# Design review: a minibinder against adenosylcobinamide kinase

Target, adenosylcobinamide kinase from Eubacteriales: MILVIGGYAAGKKEYVRSLGYQEKDFTTDPQEEKPVVYGLETLAAQAGEGWESLVPGLVEKEVVICQEVGSGVIPLEKEARQMREYTGRLCTALAEQADRVVRLFCGIPTIIKE

Starting design, a 72-residue minibinder: SRYLKRFSEALLFYAQGKFSSDEEFLSYARKNFGKEGEKRAINRVKELKELSPGELEEFINEKKRVIRELSQ

Structure prediction before any mutation:
Amino acid sequence: MILVIGGYAAGKKEYVRSLGYQEKDFTTDPQEEKPVVYGLETLAAQAGEGWESLVPGLVEKEVVICQEVGSGVIPLEKEARQMREYTGRLCTALAEQADRVVRLFCGIPTIIKE
Amino acid sequence: SRYLKRFSEALLFYAQGKFSSDEEFLSYARKNFGKEGEKRAINRVKELKELSPGELEEFINEKKRVIRELSQ
């Protein structure tokens, strides 16, 4: 599995499309038979404390896109902070099992694990 | 990393509304970073325009932090 990470407007989907994936290959549902999963923040929010159960299914995907968080603005609502925390933990767990980790910054990819 | 810092600074300046127009930013990107830099700038502008005010604020804070780190 290739993990693609980056902040807002970093060009994560653009990078994945450059690997040969088309819009039809993207899903927010890890149980759908599609190779690219994005929107992990919604998946983590729905799973809550059960976020670890998402890891096995996501590791089997070709590409997983994760929104990088922690850039200095912390949500005021307790629930929003918890969801941001679960997304971050999910991304970390996926990075440990990924064959490759690519970080996007301003549309510029850097391979940080290979 | 000097390229990454320079491009990030230009993109931050754009996000803060300090270019007079999208076209001014794209022209700047073409002159300073070539055709590939202009393409990158076009795609960044498209993504930035989809952000909520809160998401844009987070983007700006991230760019400030990373630029500071790249300056060390």

The structures and the effects of the edits described here all come from computation on modelled interfaces; none has been measured in an experiment.

1. K63->T, on helix 4 of the binder. I'd call K63->T a clear winner for predicted binding to the target, by a large margin. In the starting design, K63 lies against the target's F105 and C106. T63 only grazes F105, while the binder's S8 picks up F105 and its F59 picks up the target's Y8; E62 loses S71 and F105. A plausible reason is that a small, uncharged side chain suits this largely nonpolar patch better than a long charged one. The edit is kept, and this design becomes the baseline.

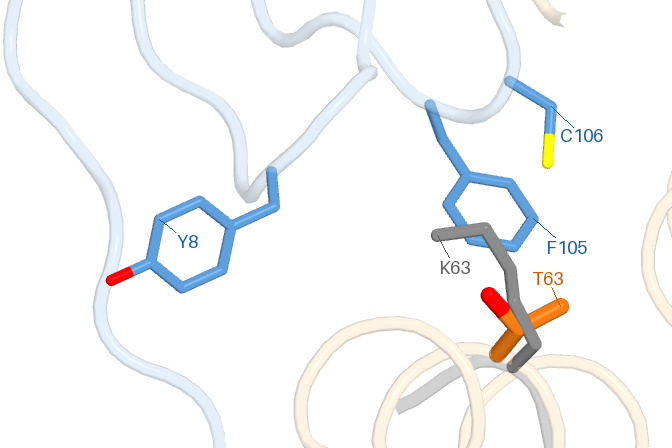
K63->T in close-up, with the old side chain in gray, the new one in orange, and the target's Y8, F105 and C106 in blue. Throughout, dashed lines are the polar contacts of just the one model drawn; the discussion ignores those that don't recur across predictions.

2. L51->I, in the loop before helix 4. It seems that L51->I, placed in the baseline, is strongly unfavorable to predicted binding. L51 rests against the target's Y8, and I51 keeps only a slight touch there. The two side chains are equally greasy and equal in size, so the branching of isoleucine probably suits this spot less well. The baseline stands.

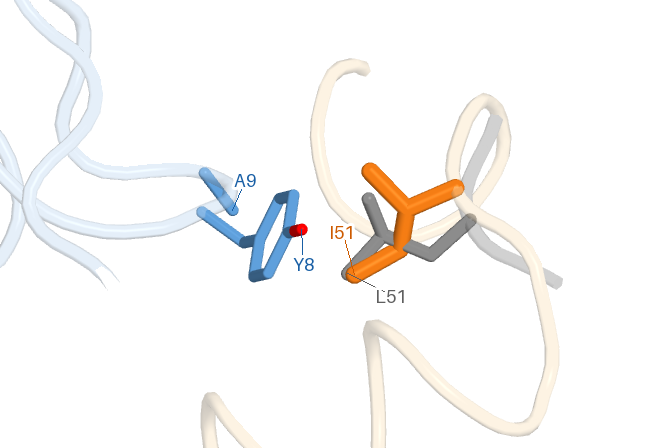
L51->I in close-up, with the target's Y8 and A9.

3. F7->L, on helix 1. By the model's reckoning, the F7->L variant is a much weaker binder than the baseline. F7 sits against the target's C106, and the model cannot place L7 with any certainty. Leucine is still nonpolar, so the likely loss is the broad aromatic ring. The baseline is unchanged.

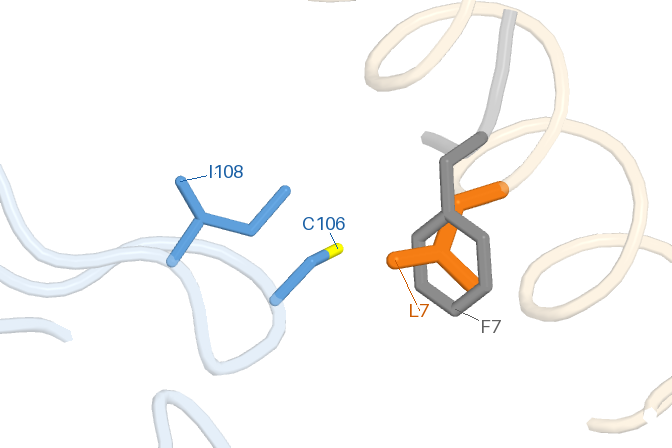
F7->L in close-up, with the target's C106 and I108.

4. L11->K on helix 1, together with N61->M on helix 4. The pair likely makes the binder, relative to the baseline, a far looser one, as predicted. L11 is in contact with the target's C106, while N61 has only light contact with G72 and V73. Neither new side chain gets a reliable position. A charged lysine replacing a greasy leucine may well hurt, but the two edits arrive together and the blame can't be divided. The baseline stays.

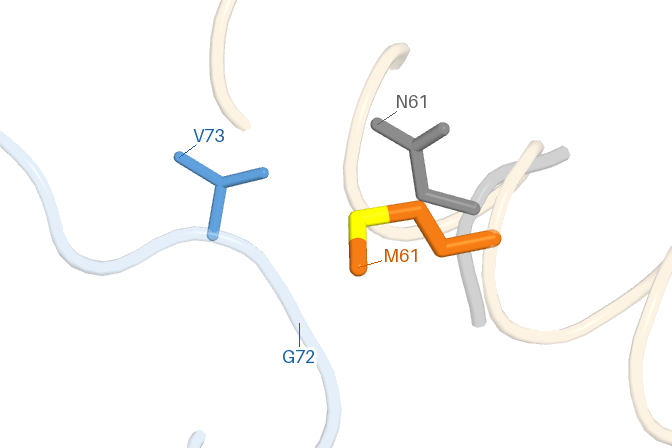
N61->M in close-up, with the target's G72 and V73.

5. Y3->W, near the start of helix 1. Introduce Y3->W and what you get is a steep predicted decline in binding. Y3 leans on the target's I108; W3 has no well-defined placement in the model. Both residues are aromatic, so the extra bulk of tryptophan is the likelier problem. The baseline is kept as it was.

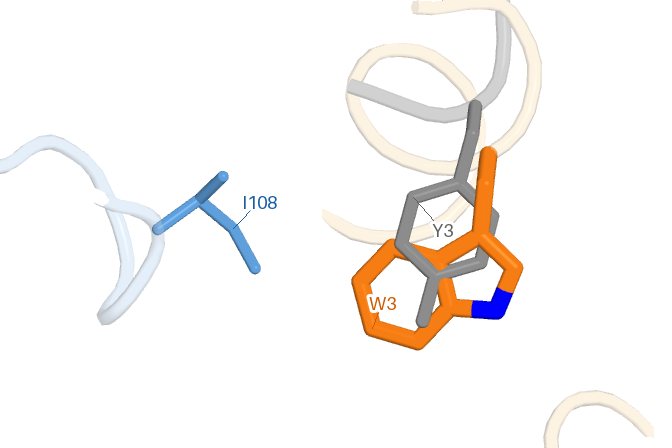
Y3->W in close-up, with the target's I108.

6. L11->H, on helix 1. For predicted binding to the target, L11->H is strongly detrimental. H11 still touches C106, as L11 does, and F7 gains I108 while F59 gains C106. Against that, L4 and S8 both lose F105, and R44 loses G107. The more polar ring probably suits this nonpolar contact less well than leucine. The baseline doesn't move.

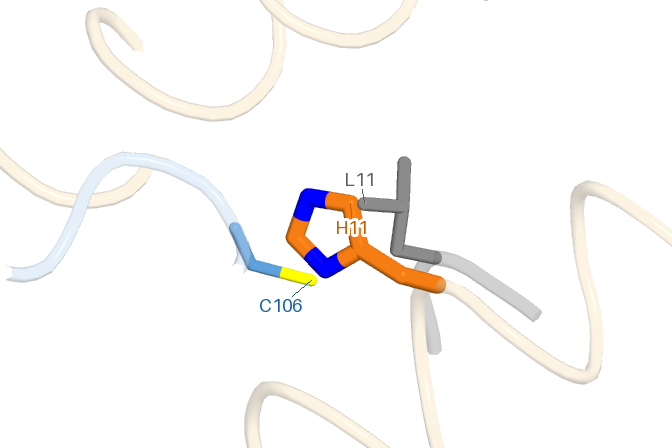
L11->H in close-up, with the target's C106.

7. E55->D, on helix 4. I'd call E55->D a loser for predicted binding to the target, and a heavy one. E55 lies against the target's Y8, and D55 has no dependable position there. The charge is the same and only the length differs, so the shorter side chain probably falls short of the tyrosine. The baseline holds.

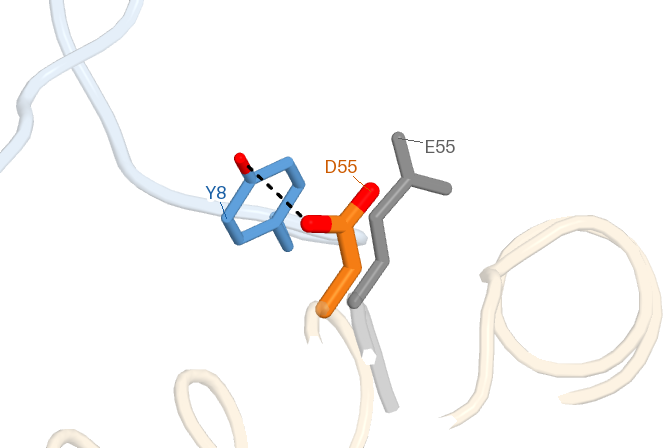
E55->D in close-up, with the target's Y8.

8. F59->Q, on helix 4. It seems that F59->Q, placed in the baseline, is strongly unfavorable to predicted binding. F59 covers the target's Y8 and A9, and the model can't settle Q59 against either. Trading a large aromatic ring for a polar amide likely gives up nonpolar contact. The baseline remains.

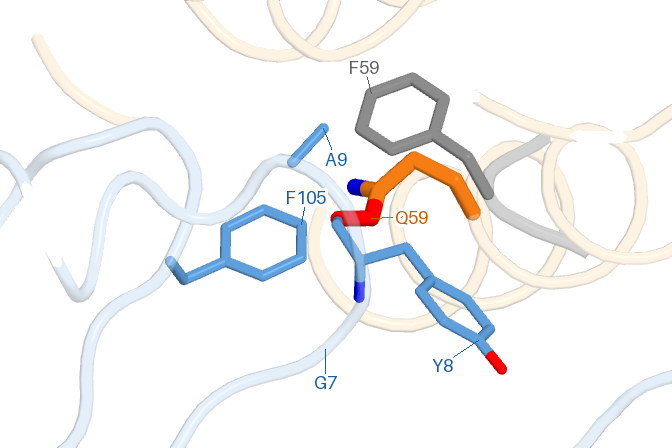
F59->Q in close-up, with the target's G7, Y8, A9 and F105.

9. L48->I, on helix 3. By the model's reckoning, the L48->I variant is a much weaker binder than the baseline. L48 sits on the target's A9, where I48 makes only marginal contact, and the binder's R65 also loses its H-bond to S71. Size and greasiness are matched, so the change of shape is the probable cause. The baseline stands.

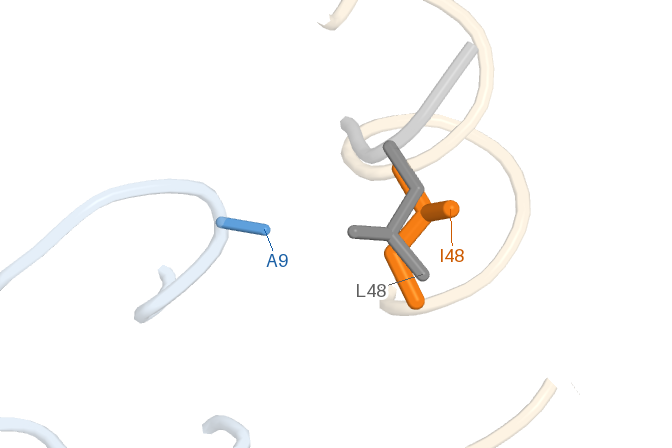
L48->I in close-up, with the target's A9.

10. L48->Q, at the same helix 3 position. This edit likely makes the binder, relative to the baseline, far looser in the prediction. The contact between L48 and the target's A9 has no reliable replacement, since Q48 isn't confidently placed. A polar side chain is probably a poor partner for the small, nonpolar alanine. The baseline is still the K63->T design.

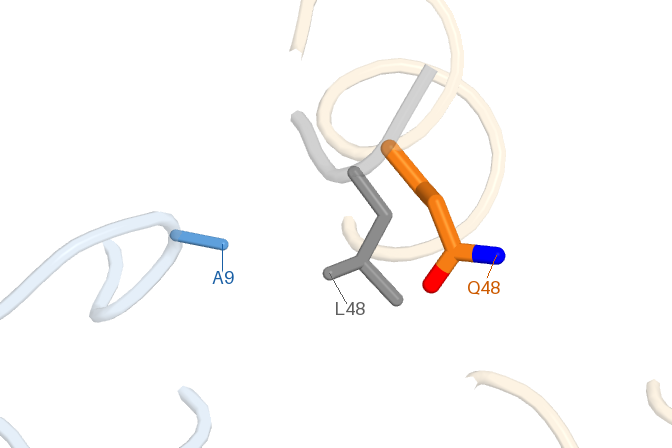
L48->Q in close-up, the variant laid onto the earlier design's pose, with the target's A9.

11. V66->R, on helix 4. Introduce V66->R and what you get is a plain predicted improvement in binding. V66 touches the target's F105. R66 keeps that contact and adds one with R103, although it also puts two positive charges near each other. The longer side chain's added contact may outweigh that repulsion, but the contacts alone don't settle it. The edit is kept, and the baseline now carries T63 and R66.

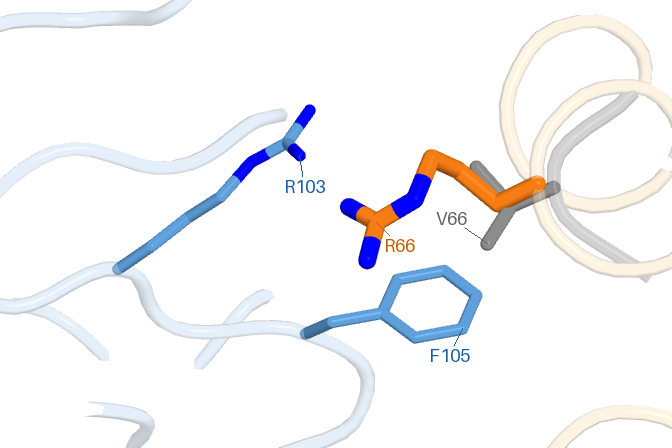
V66->R in close-up, with the target's R103 and F105.

12. F7->W on helix 1, together with R40->N on helix 3. For predicted binding to the target, the pair is beneficial, by a plain margin. F7 contacts C106 and R40 contacts I108. Afterwards W7 reaches I108 and its side chain H-bonds to the backbone of C106; the side chain of N40 H-bonds to that same backbone and rests on G107. Y3 loses its contact with I108. The new H-bonds are a reasonable explanation, but nothing here says which edit matters more. Both are kept and join the baseline.

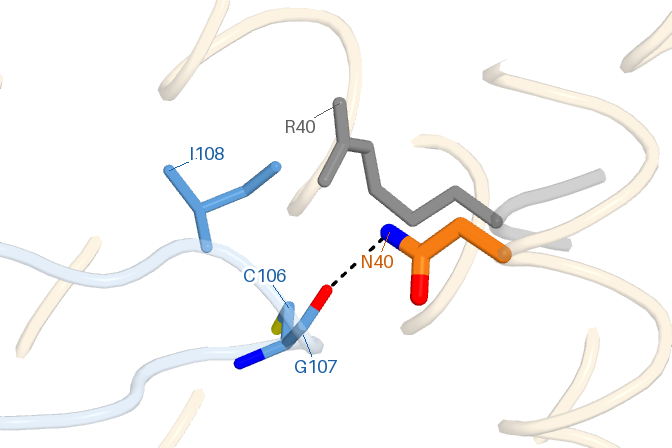
R40->N in close-up, with the target's C106, G107 and I108.

13. L4->W on helix 1, together with R44->F on helix 3. I'd call this pair a loser for predicted binding to the target, by a wide margin. L4 contacts F105 and I108. R44 forms a salt bridge with the target's E14, H-bonds to the backbone of A9, and touches C106 and G107. Neither replacement is placed with confidence. Phenylalanine can't form the salt bridge or the side-chain H-bond, which probably costs something, though the share due to L4->W is unknown. The baseline stays.

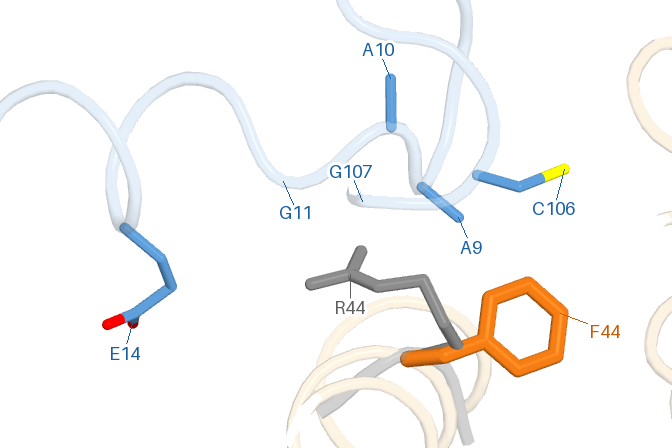
R44->F in close-up, with the target's A9, A10, G11, E14, C106 and G107.

14. R66->L, on helix 4. It seems that R66->L, placed in the baseline, is unfavorable to predicted binding, though not drastically so. L66 still covers F105, and R65 gains an H-bond to S71. However, L4, S8 and T63 all lose their contacts with F105. Those losses may explain the drop, and removing the like charge near the target's R103 evidently doesn't make up for them. R66 stays in the baseline.

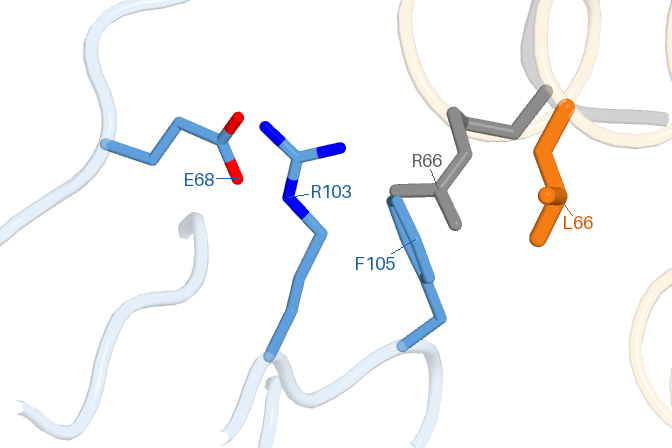
R66->L in close-up, with the target's E68, R103 and F105.

15. L51->E in the loop, together with R66->H on helix 4. By the model's reckoning, the variant with both edits is a much weaker binder than the baseline. Locally the contacts look respectable: E51 touches Y8 and H-bonds to the backbone of A9, while H66 touches F105 and H-bonds to R103. Elsewhere, E58 loses its salt bridge with R84 and E62 loses G70. Those losses may contribute, but the contacts don't fully explain so large a fall, and the edits can't be separated. The baseline is unchanged.

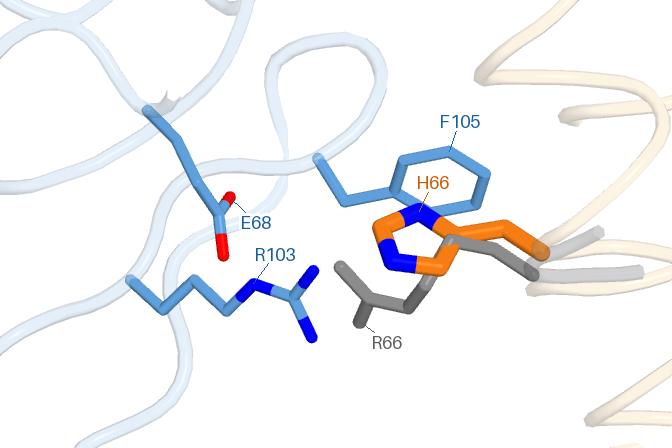
R66->H in close-up, with the target's E68, R103 and F105.

16. Y3->V, on helix 1. This edit likely makes the binder, relative to the baseline, neither tighter nor looser, as predicted. With W7 in place, Y3 has only a faint contact with I108, and V3 has no lasting contact with the target. W7 gains C106. There is probably little at this position left to lose. The baseline keeps Y3.

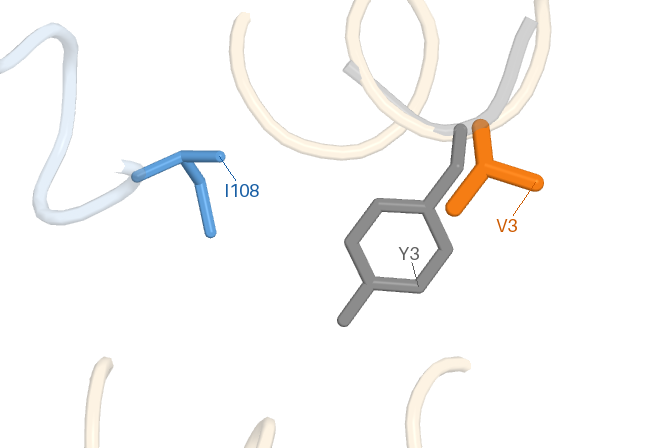
Y3->V in close-up, with the target's I108.

17. E58->V, on helix 4. Introduce E58->V and what you get is no real predicted shift in binding. E58 touches the target's Y8 and forms a salt bridge with R84. V58 keeps the first and gives up the second, while R65 gains an H-bond to S71. The nonpolar contact with tyrosine may offset the lost charge pairing. The baseline keeps E58.

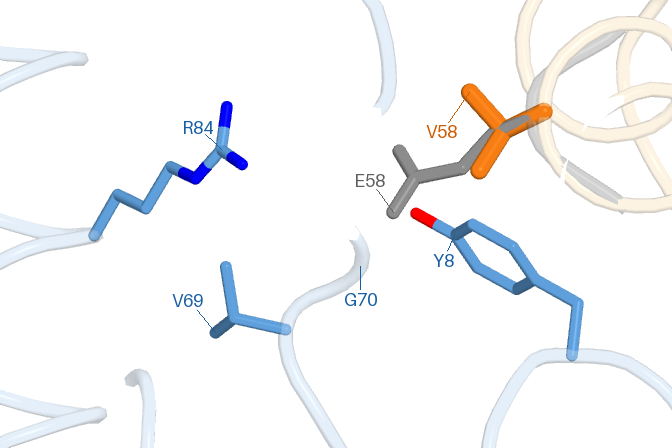
E58->V in close-up, with the target's Y8, V69, G70 and R84.

18. E58->I, at the same position. For predicted binding to the target, E58->I is neutral. Again the contact with Y8 survives and the salt bridge with R84 goes, this time without the new R65 H-bond. That suggests the salt bridge adds little on balance. The baseline stands.

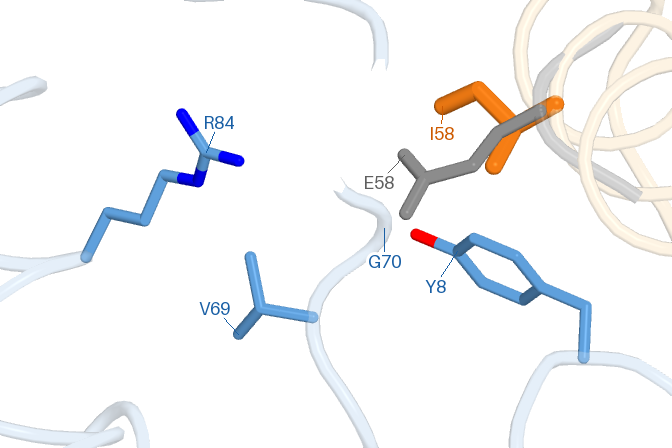
E58->I in close-up, with the target's Y8, V69, G70 and R84.

19. L11->E, on helix 1. I'd call L11->E a loser for predicted binding to the target, and a severe one. E11 still touches C106, and Y3 regains I108. But L48 loses A9, and L51 moves from Y8 to A9. A charged side chain is probably a poor substitute for leucine against this nonpolar surface. The baseline is kept.

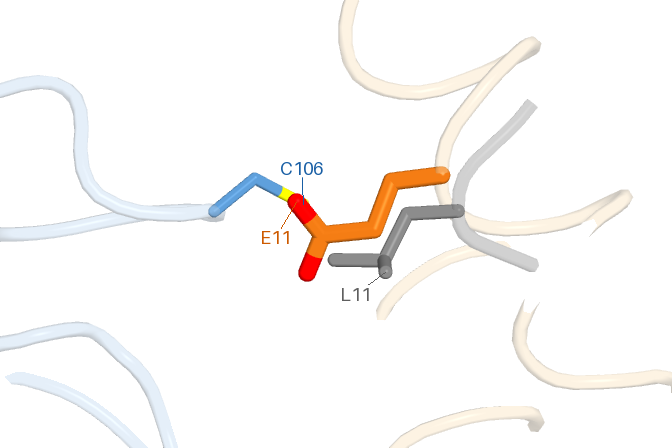
L11->E in close-up, with the target's C106.

The best design overall is therefore the one from paragraph 12, carrying K63->T, V66->R, F7->W and R40->N, and it is predicted to bind far better than the starting design: SRYLKRWSEALLFYAQGKFSSDEEFLSYARKNFGKEGEKNAINRVKELKELSPGELEEFINETKRRIRELSQ

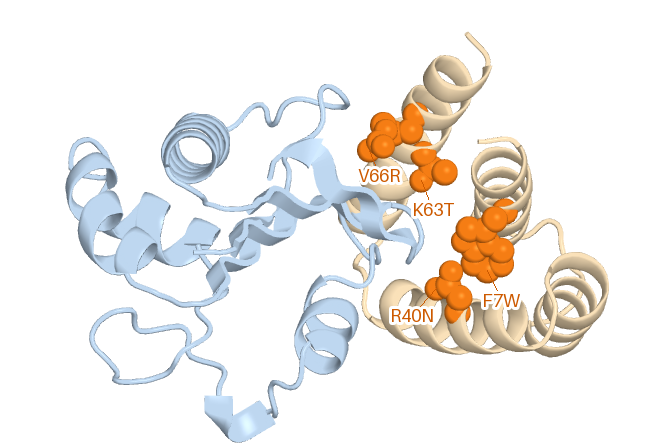
The whole final complex, with the target in pale blue, the binder in pale orange, and the side chains that differ from the start as orange spheres.

What this target wants, as far as the predictions go, is a snug nonpolar core with a few well-placed polar contacts. They favor leucine at 48 and 51, against the target's A9 and Y8: isoleucine does badly at both, as does glutamine at 48. They favor leucine at 11 beside C106, where histidine and glutamate each fail alone and lysine fails in a pair. F59 should stay aromatic rather than become glutamine, and position 7 favors a large ring: leucine fails there, while tryptophan does well alongside N40.

Among the polar positions, E55 needs its full length to meet Y8. R44 looks valuable for its salt bridge with E14 and its H-bond to the backbone of A9, but it is tested only together with L4->W. At 66, arginine is favored over valine and leucine despite the nearby R103; histidine is tried only alongside L51->E. At 63, small threonine beats lysine near F105.

Positions 3 and 58 leave more room. Valine is tolerated at 3, though tryptophan does badly there in an earlier baseline, and valine or isoleucine at 58 costs nothing noticeable. Above all, avoid polar or charged replacements for the buried leucines, and don't assume that a similar side chain, or one that keeps its contact, will do the same job.